Shaping a nanobody against a bacterial SET domain methyltransferase

The site on this bacterial SET domain protein-lysine N-methyltransferase poses a mixed chemical problem. Aromatic rings lie among acidic and basic side chains and stretches of loop, so a binder must cover greasy surface without stranding polar groups. All structures and binding effects described here are computed, not measured.

Target sequence: MPKPKIFTESDFDVRPSTIKGAGQGLFAKTHIREEDTIGYYTGEVIDENAFHDPERPFSAYVLWVCRTHIIIGEGPKANYTRYINHSDEPNAFLVVSHRWKSARFEALCDIAPGEEIFFNYGEDYWE

Starting nanobody: QVQLVESGGALVQPGGSLRLSCAASGFTFSIYAYRWYRQAPGKEREWVAGMFVIGGHTSYEDSVKGRFTISRDDARNTVYLQMNSLKPEDTAVYYCNVYSRGNYWGQGTQVTVSS

Numbering is sequential along each chain, and the CDRs are the nanobody's binding loops. Each design makes replacements in the current lead, initially the starting nanobody, and is compared with it.

What follows from Y to L at position 32 (CDR1) with Y to R at position 99 (CDR3)? Prediction: the calculation strongly disfavors the pair. The binder's Y32 packs on target A60 and Y121, its Y99 on target F51, F58 and V62, and both hydrogen-bond to target backbone. The variant has no reliable pose, perhaps because a charge suits that greasy patch poorly.

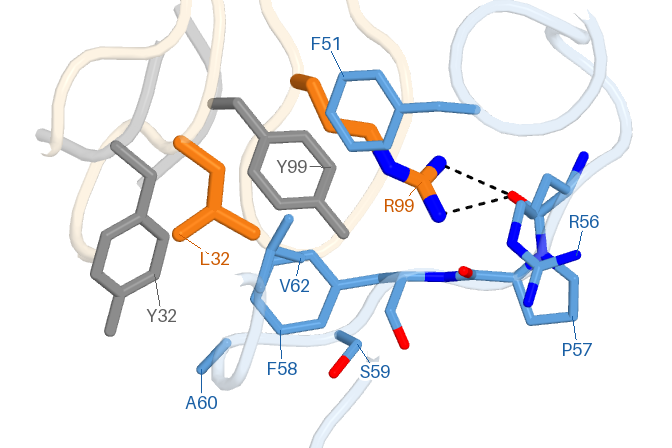
Y to R at 99 and Y to L at 32 near target F51, F58 and A60, with old side chains gray, new ones orange and target residues blue. Each close-up shows one of several predicted models, with close polar atoms joined by dashes; the text follows the consensus of the predictions, so the two can differ.

How does S to K at position 59 (CDR2) fare? Prediction: it ranks far lower. The serine hydrogen-bonds to target E48. Lysine could pair with that acid, yet no dependable pose emerges; its length or the nearby target R67 may interfere.

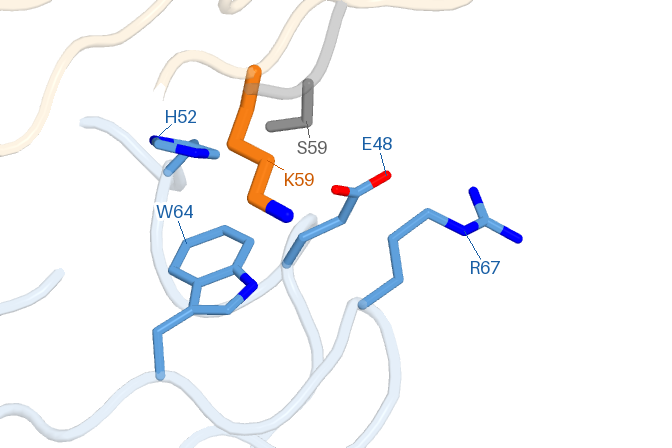
S to K at 59 beside target E48, W64 and R67.

What about Y to A at position 32 with S to R at position 59? Prediction: this design comes out far behind, with no credible placement. Alanine removes the ring lying on target A60 and Y121, while arginine replaces the small partner of target E48. Either could be responsible.

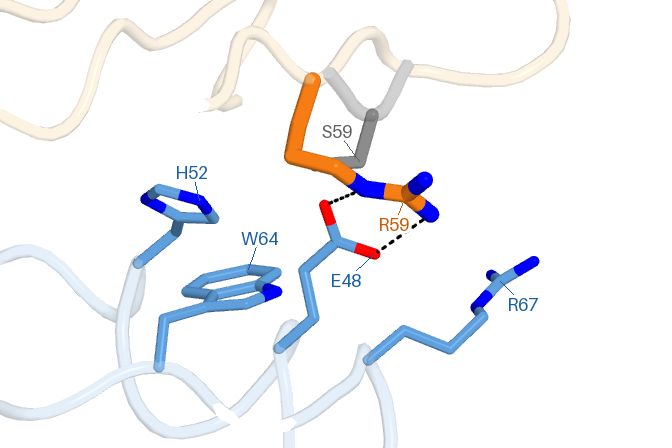
S to R at 59 near target E48 and R67.

And G to A at position 55 (CDR2) with N to Y at position 103 (CDR3)? Prediction: it underperforms badly in silico. The glycine only grazes target D124 and W126, and the asparagine target F58. Such faint contacts do not explain why the pose becomes uncertain.

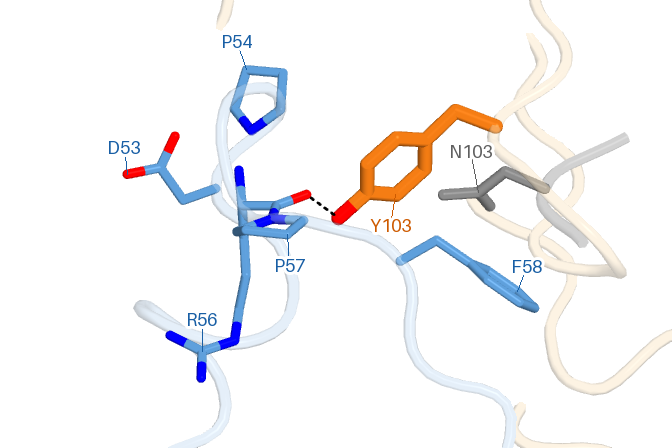
N to Y at 103 near target P57 and F58.

What does Y to I at position 99 do? Prediction: the ranking is essentially unchanged, and the lead stays. Isoleucine keeps the packing on target F51 and F58 but loses target V62 and the bond to target S59's backbone. Binder Y37 also stops packing on target H52. Hydrophobic contact at 99 seems to matter more than the hydroxyl.

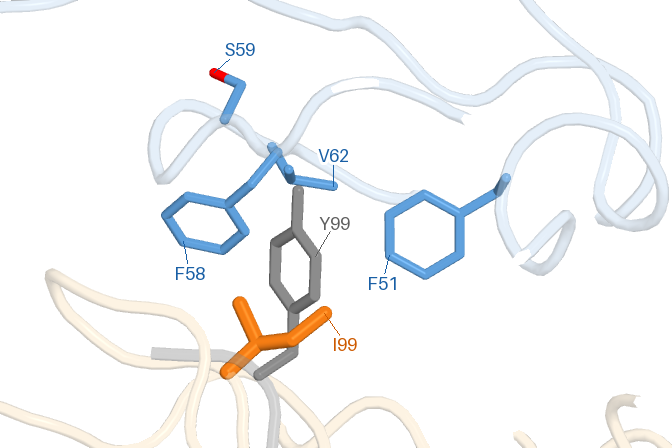
Y to I at 99 among target F51, F58 and V62.

How about I to L at position 54 (CDR2) with Y to H at position 99? Prediction: the pair is expected to bind much more weakly, and its pose is unresolved. Leucine reshapes the side chain resting on target Y121 and D124, while histidine offers target F51 and F58 a smaller, more polar ring. Their effects cannot be separated.

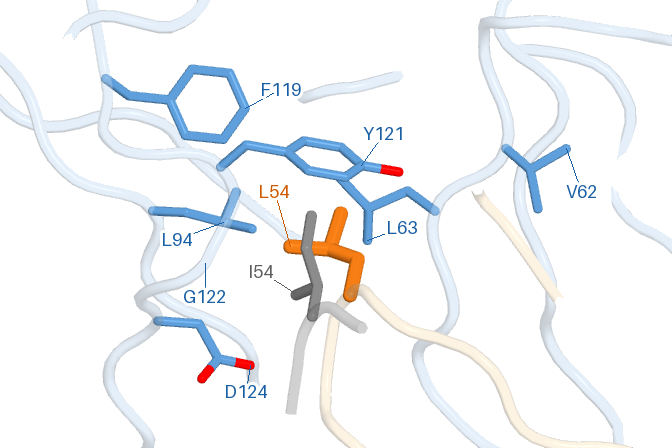
I to L at 54 near target Y121 and D124.

Where does Y to Q at position 99 land? Prediction: it ranks far lower, without a trustworthy pose. Since isoleucine is tolerated, the likely trouble is a polar amide facing target F51 and F58.

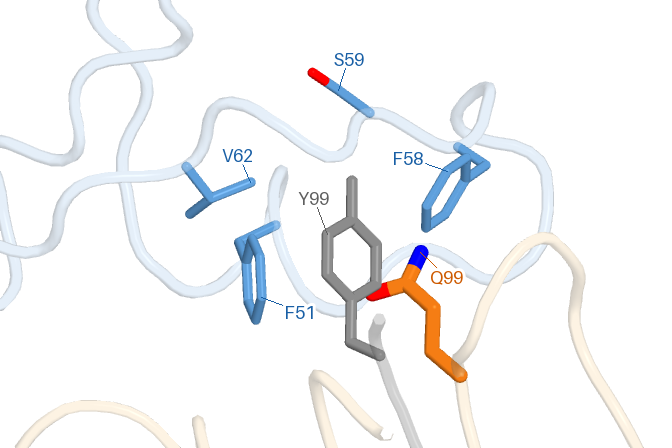
Y to Q at 99 facing target F51 and F58.

What comes of S to N at position 100 with G to R at position 102, both in CDR3? Prediction: the calculation heavily disfavors them. Both original residues merely brush target F58, and the variant cannot be placed reliably. The contacts leave the cause open.

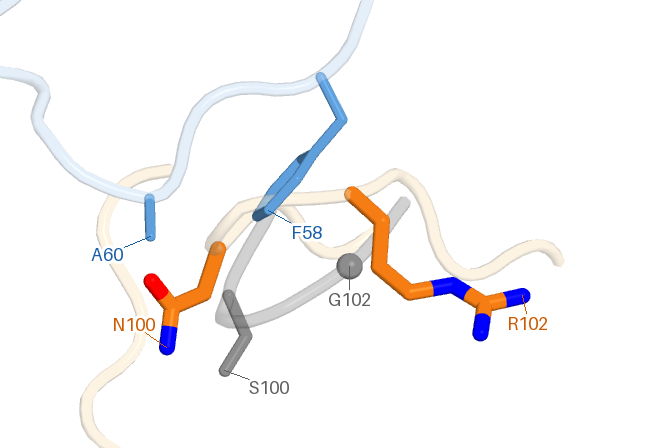
S to N at 100 and G to R at 102, overlaid on the lead's pose near target F58 and A60.

What happens with S to R at position 30 (CDR1) and Y to L at position 32? Prediction: this design comes out ahead and becomes the current lead. Serine only packs on target Y121, whereas the longer arginine packs on and hydrogen-bonds to both target H86 and Y121. Leucine gives up target A60 but covers target F58 and Y121. Elsewhere, binder W47 gains target E48, binder W105 gains target P54, and binder R101 loses its bond to target A22's backbone. The replacements share the credit, and leucine's acceptance here points to R99 as the earlier problem.

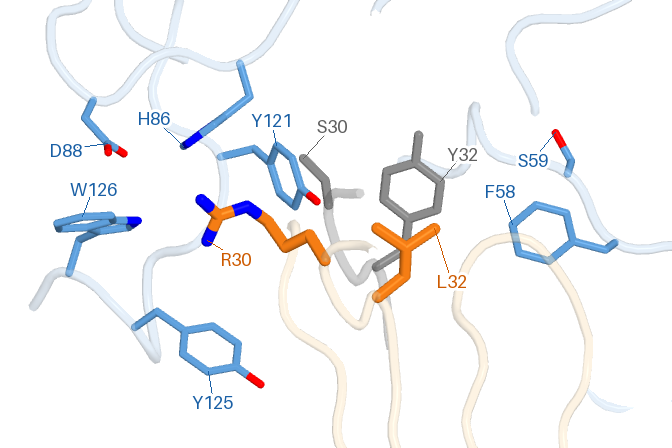
S to R at 30 and Y to L at 32 near target F58, H86 and Y121.

How do F to W at position 52 (CDR2) and S to R at position 59 compare? Prediction: they rank lower. Phenylalanine packs on target F51, H52 and W64; tryptophan keeps only F51 and adds V62. Arginine, replacing a serine now in faint contact, forms a salt bridge with target E48 but approaches the positive target R67. Repulsion or lost packing may outweigh the bridge.

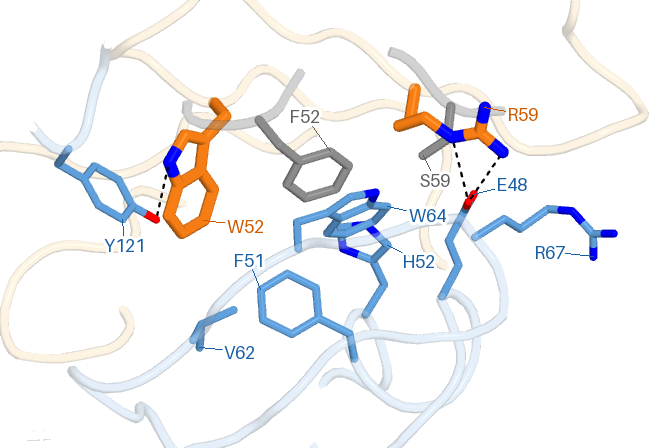
F to W at 52 and S to R at 59 near target E48, F51, W64 and R67.

What of R to F at position 30 with G to A at position 55? Prediction: the design is about level with the lead, which stays. Phenylalanine packs on target Y121 but loses target H86 and arginine's hydrogen bonds, suggesting those bonds are dispensable. Neither residue at 55 makes steady contact.

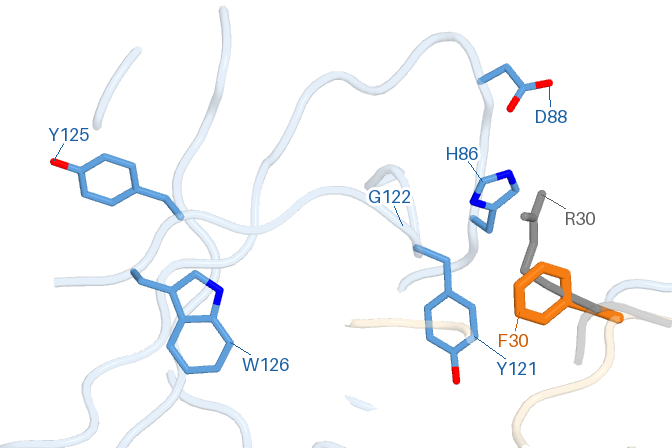
R to F at 30 near target H86 and Y121.

What results from L to I at position 32 with H to F at position 57 (CDR2)? Prediction: the calculation sees little difference, so neither is kept. Isoleucine holds target F58 but loses target Y121. Phenylalanine packs on target W64 without histidine's hydrogen bond, so a ring may suffice.

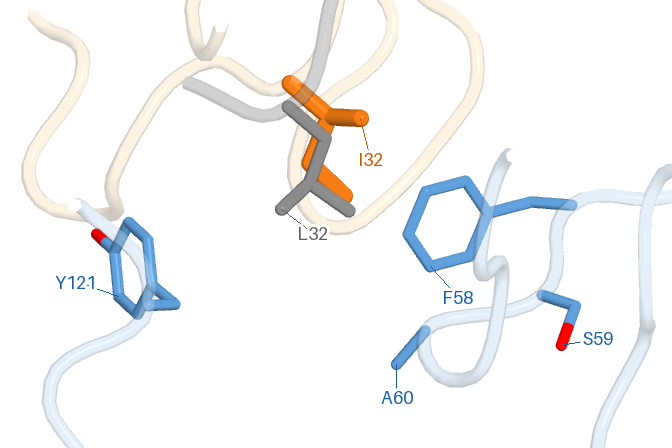
L to I at 32 near target F58 and Y121.

And R to W at position 35 (CDR1) with S to Y at position 59? Prediction: the pair comes out far behind, lacking a convincing pose. Arginine hydrogen-bonds to target H52 and the backbone of target F51, which tryptophan is unlikely to reproduce. Tyrosine may also crowd target E48 and W64.

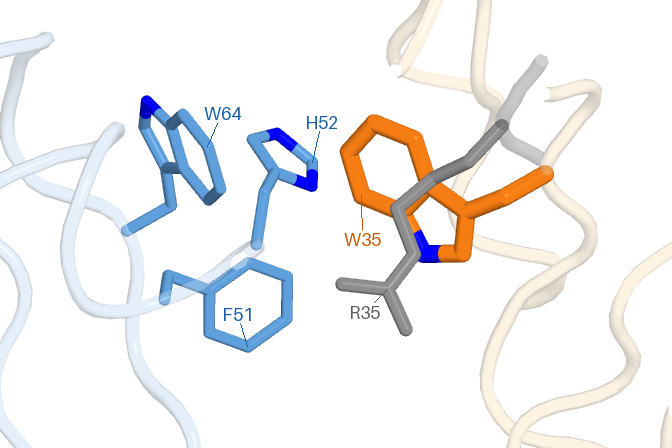
R to W at 35 beside target F51 and H52.

What is the effect of F to I at position 52? Prediction: it underperforms in silico. Isoleucine retains target F51 and W64 but loses target H52, and binder W47 loses target E48. A flat phenyl ring apparently fits this aromatic cluster better.

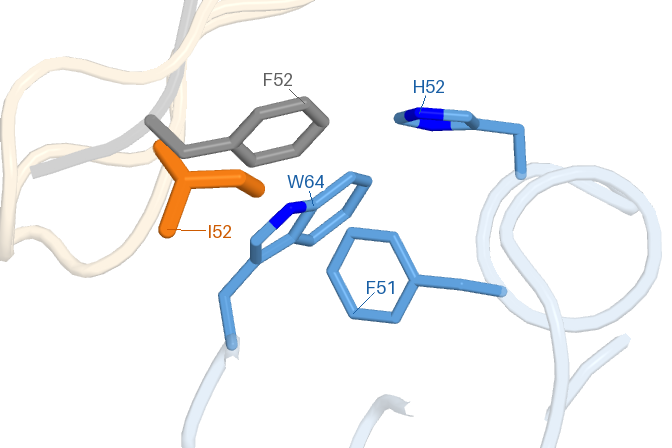
F to I at 52 among target F51, H52 and W64.

How does G to I at position 102 do? Prediction: it ties, roughly, and is not kept. Like glycine, isoleucine only skims target F58, so the added bulk appears to buy nothing.

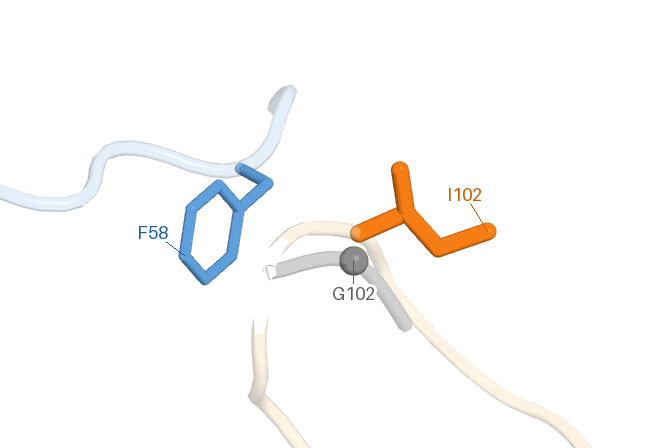
G to I at 102 near target F58.

What about Y to G at position 34 (CDR1)? Prediction: modelled binding is much weaker, with no settled pose. The tyrosine has no steady target contact, so it may instead support the nanobody's own structure.

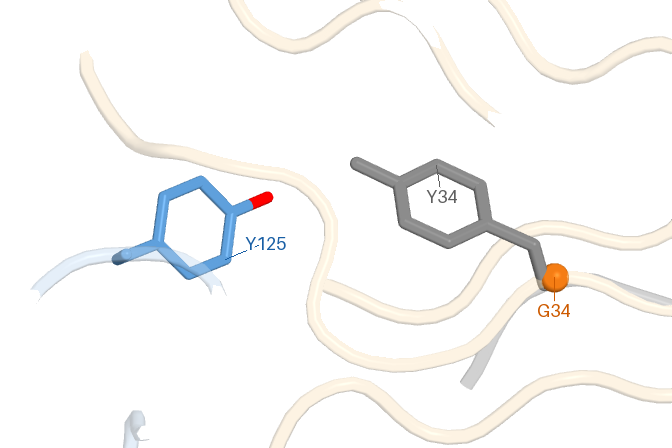
Y to G at 34, overlaid on the lead's pose with target Y125.

What does I to P at position 54 bring? Prediction: it is expected to bind much more tightly and becomes the current lead. Both residues pack on target Y121. Binder W47 shifts from target E48 to N49 and binder S59 packs on target E48, while binder L32 loses target F58 and binder Y99 loses target V62. These trades do not clearly explain the gain; proline may hold CDR2 in a suitable shape.

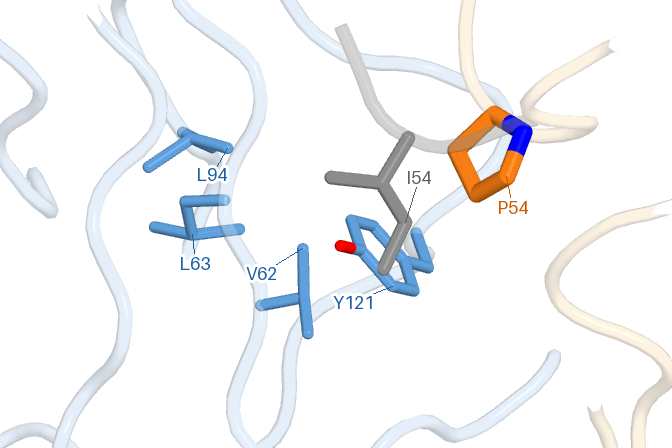
I to P at 54 near target V62 and Y121.

Where does P to L at position 54 leave things? Prediction: it ranks far lower. Leucine still packs on target Y121, and binder L32 and Y99 regain packing. However, binder R30 loses its bond to target H86, and binder W47 and S59 lose packing on target N49 and E48. This again suggests that loop shape matters.

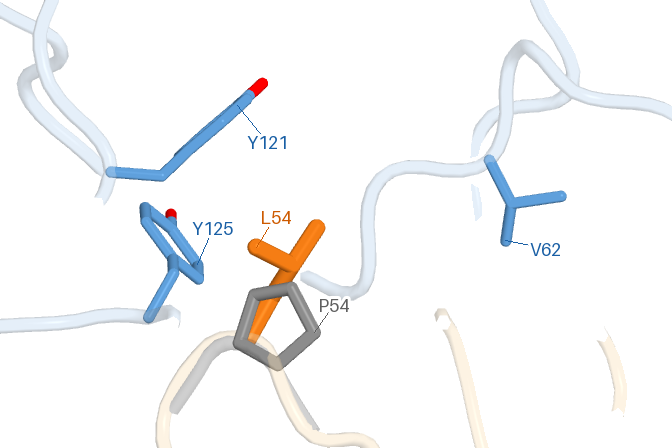
P to L at 54 near target V62 and Y121.

The best design carries R30, L32 and P54. It ranks far higher than the start, with a confidently modelled interface.

Final nanobody: QVQLVESGGALVQPGGSLRLSCAASGFTFRILAYRWYRQAPGKEREWVAGMFVPGGHTSYEDSVKGRFTISRDDARNTVYLQMNSLKPEDTAVYYCNVYSRGNYWGQGTQVTVSS

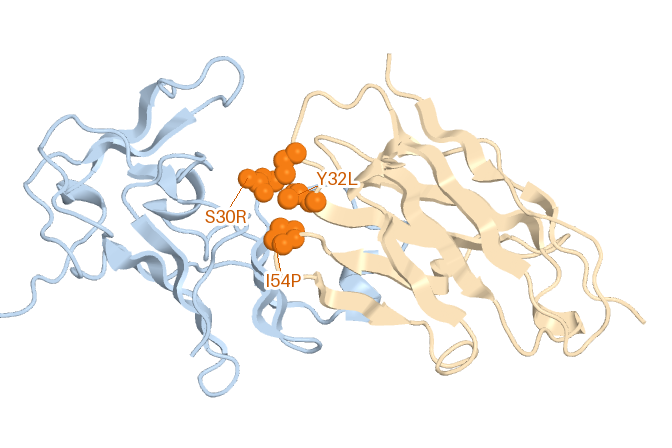
The final complex, with the target pale blue, the binder pale orange and side chains that differ from the start as orange spheres.

The predictions favor hydrophobic cover for this target's aromatic residues: phenylalanine at binder position 52 against target F51 and W64, tyrosine or isoleucine at 99 against target F51 and F58, and a ring at 57 against target W64. Near target Y121 they favor proline at 54, with leucine at 32 and arginine at 30, which reaches target H86, although 30 and 32 tolerate some variation. Polar anchoring comes from binder R35 and Y37 at target H52, and from the small binder S59 at target E48. The calculations argue against polar or charged replacements at 99, long basic side chains at 59, leucine at 54 and stripping away the binder's Y34.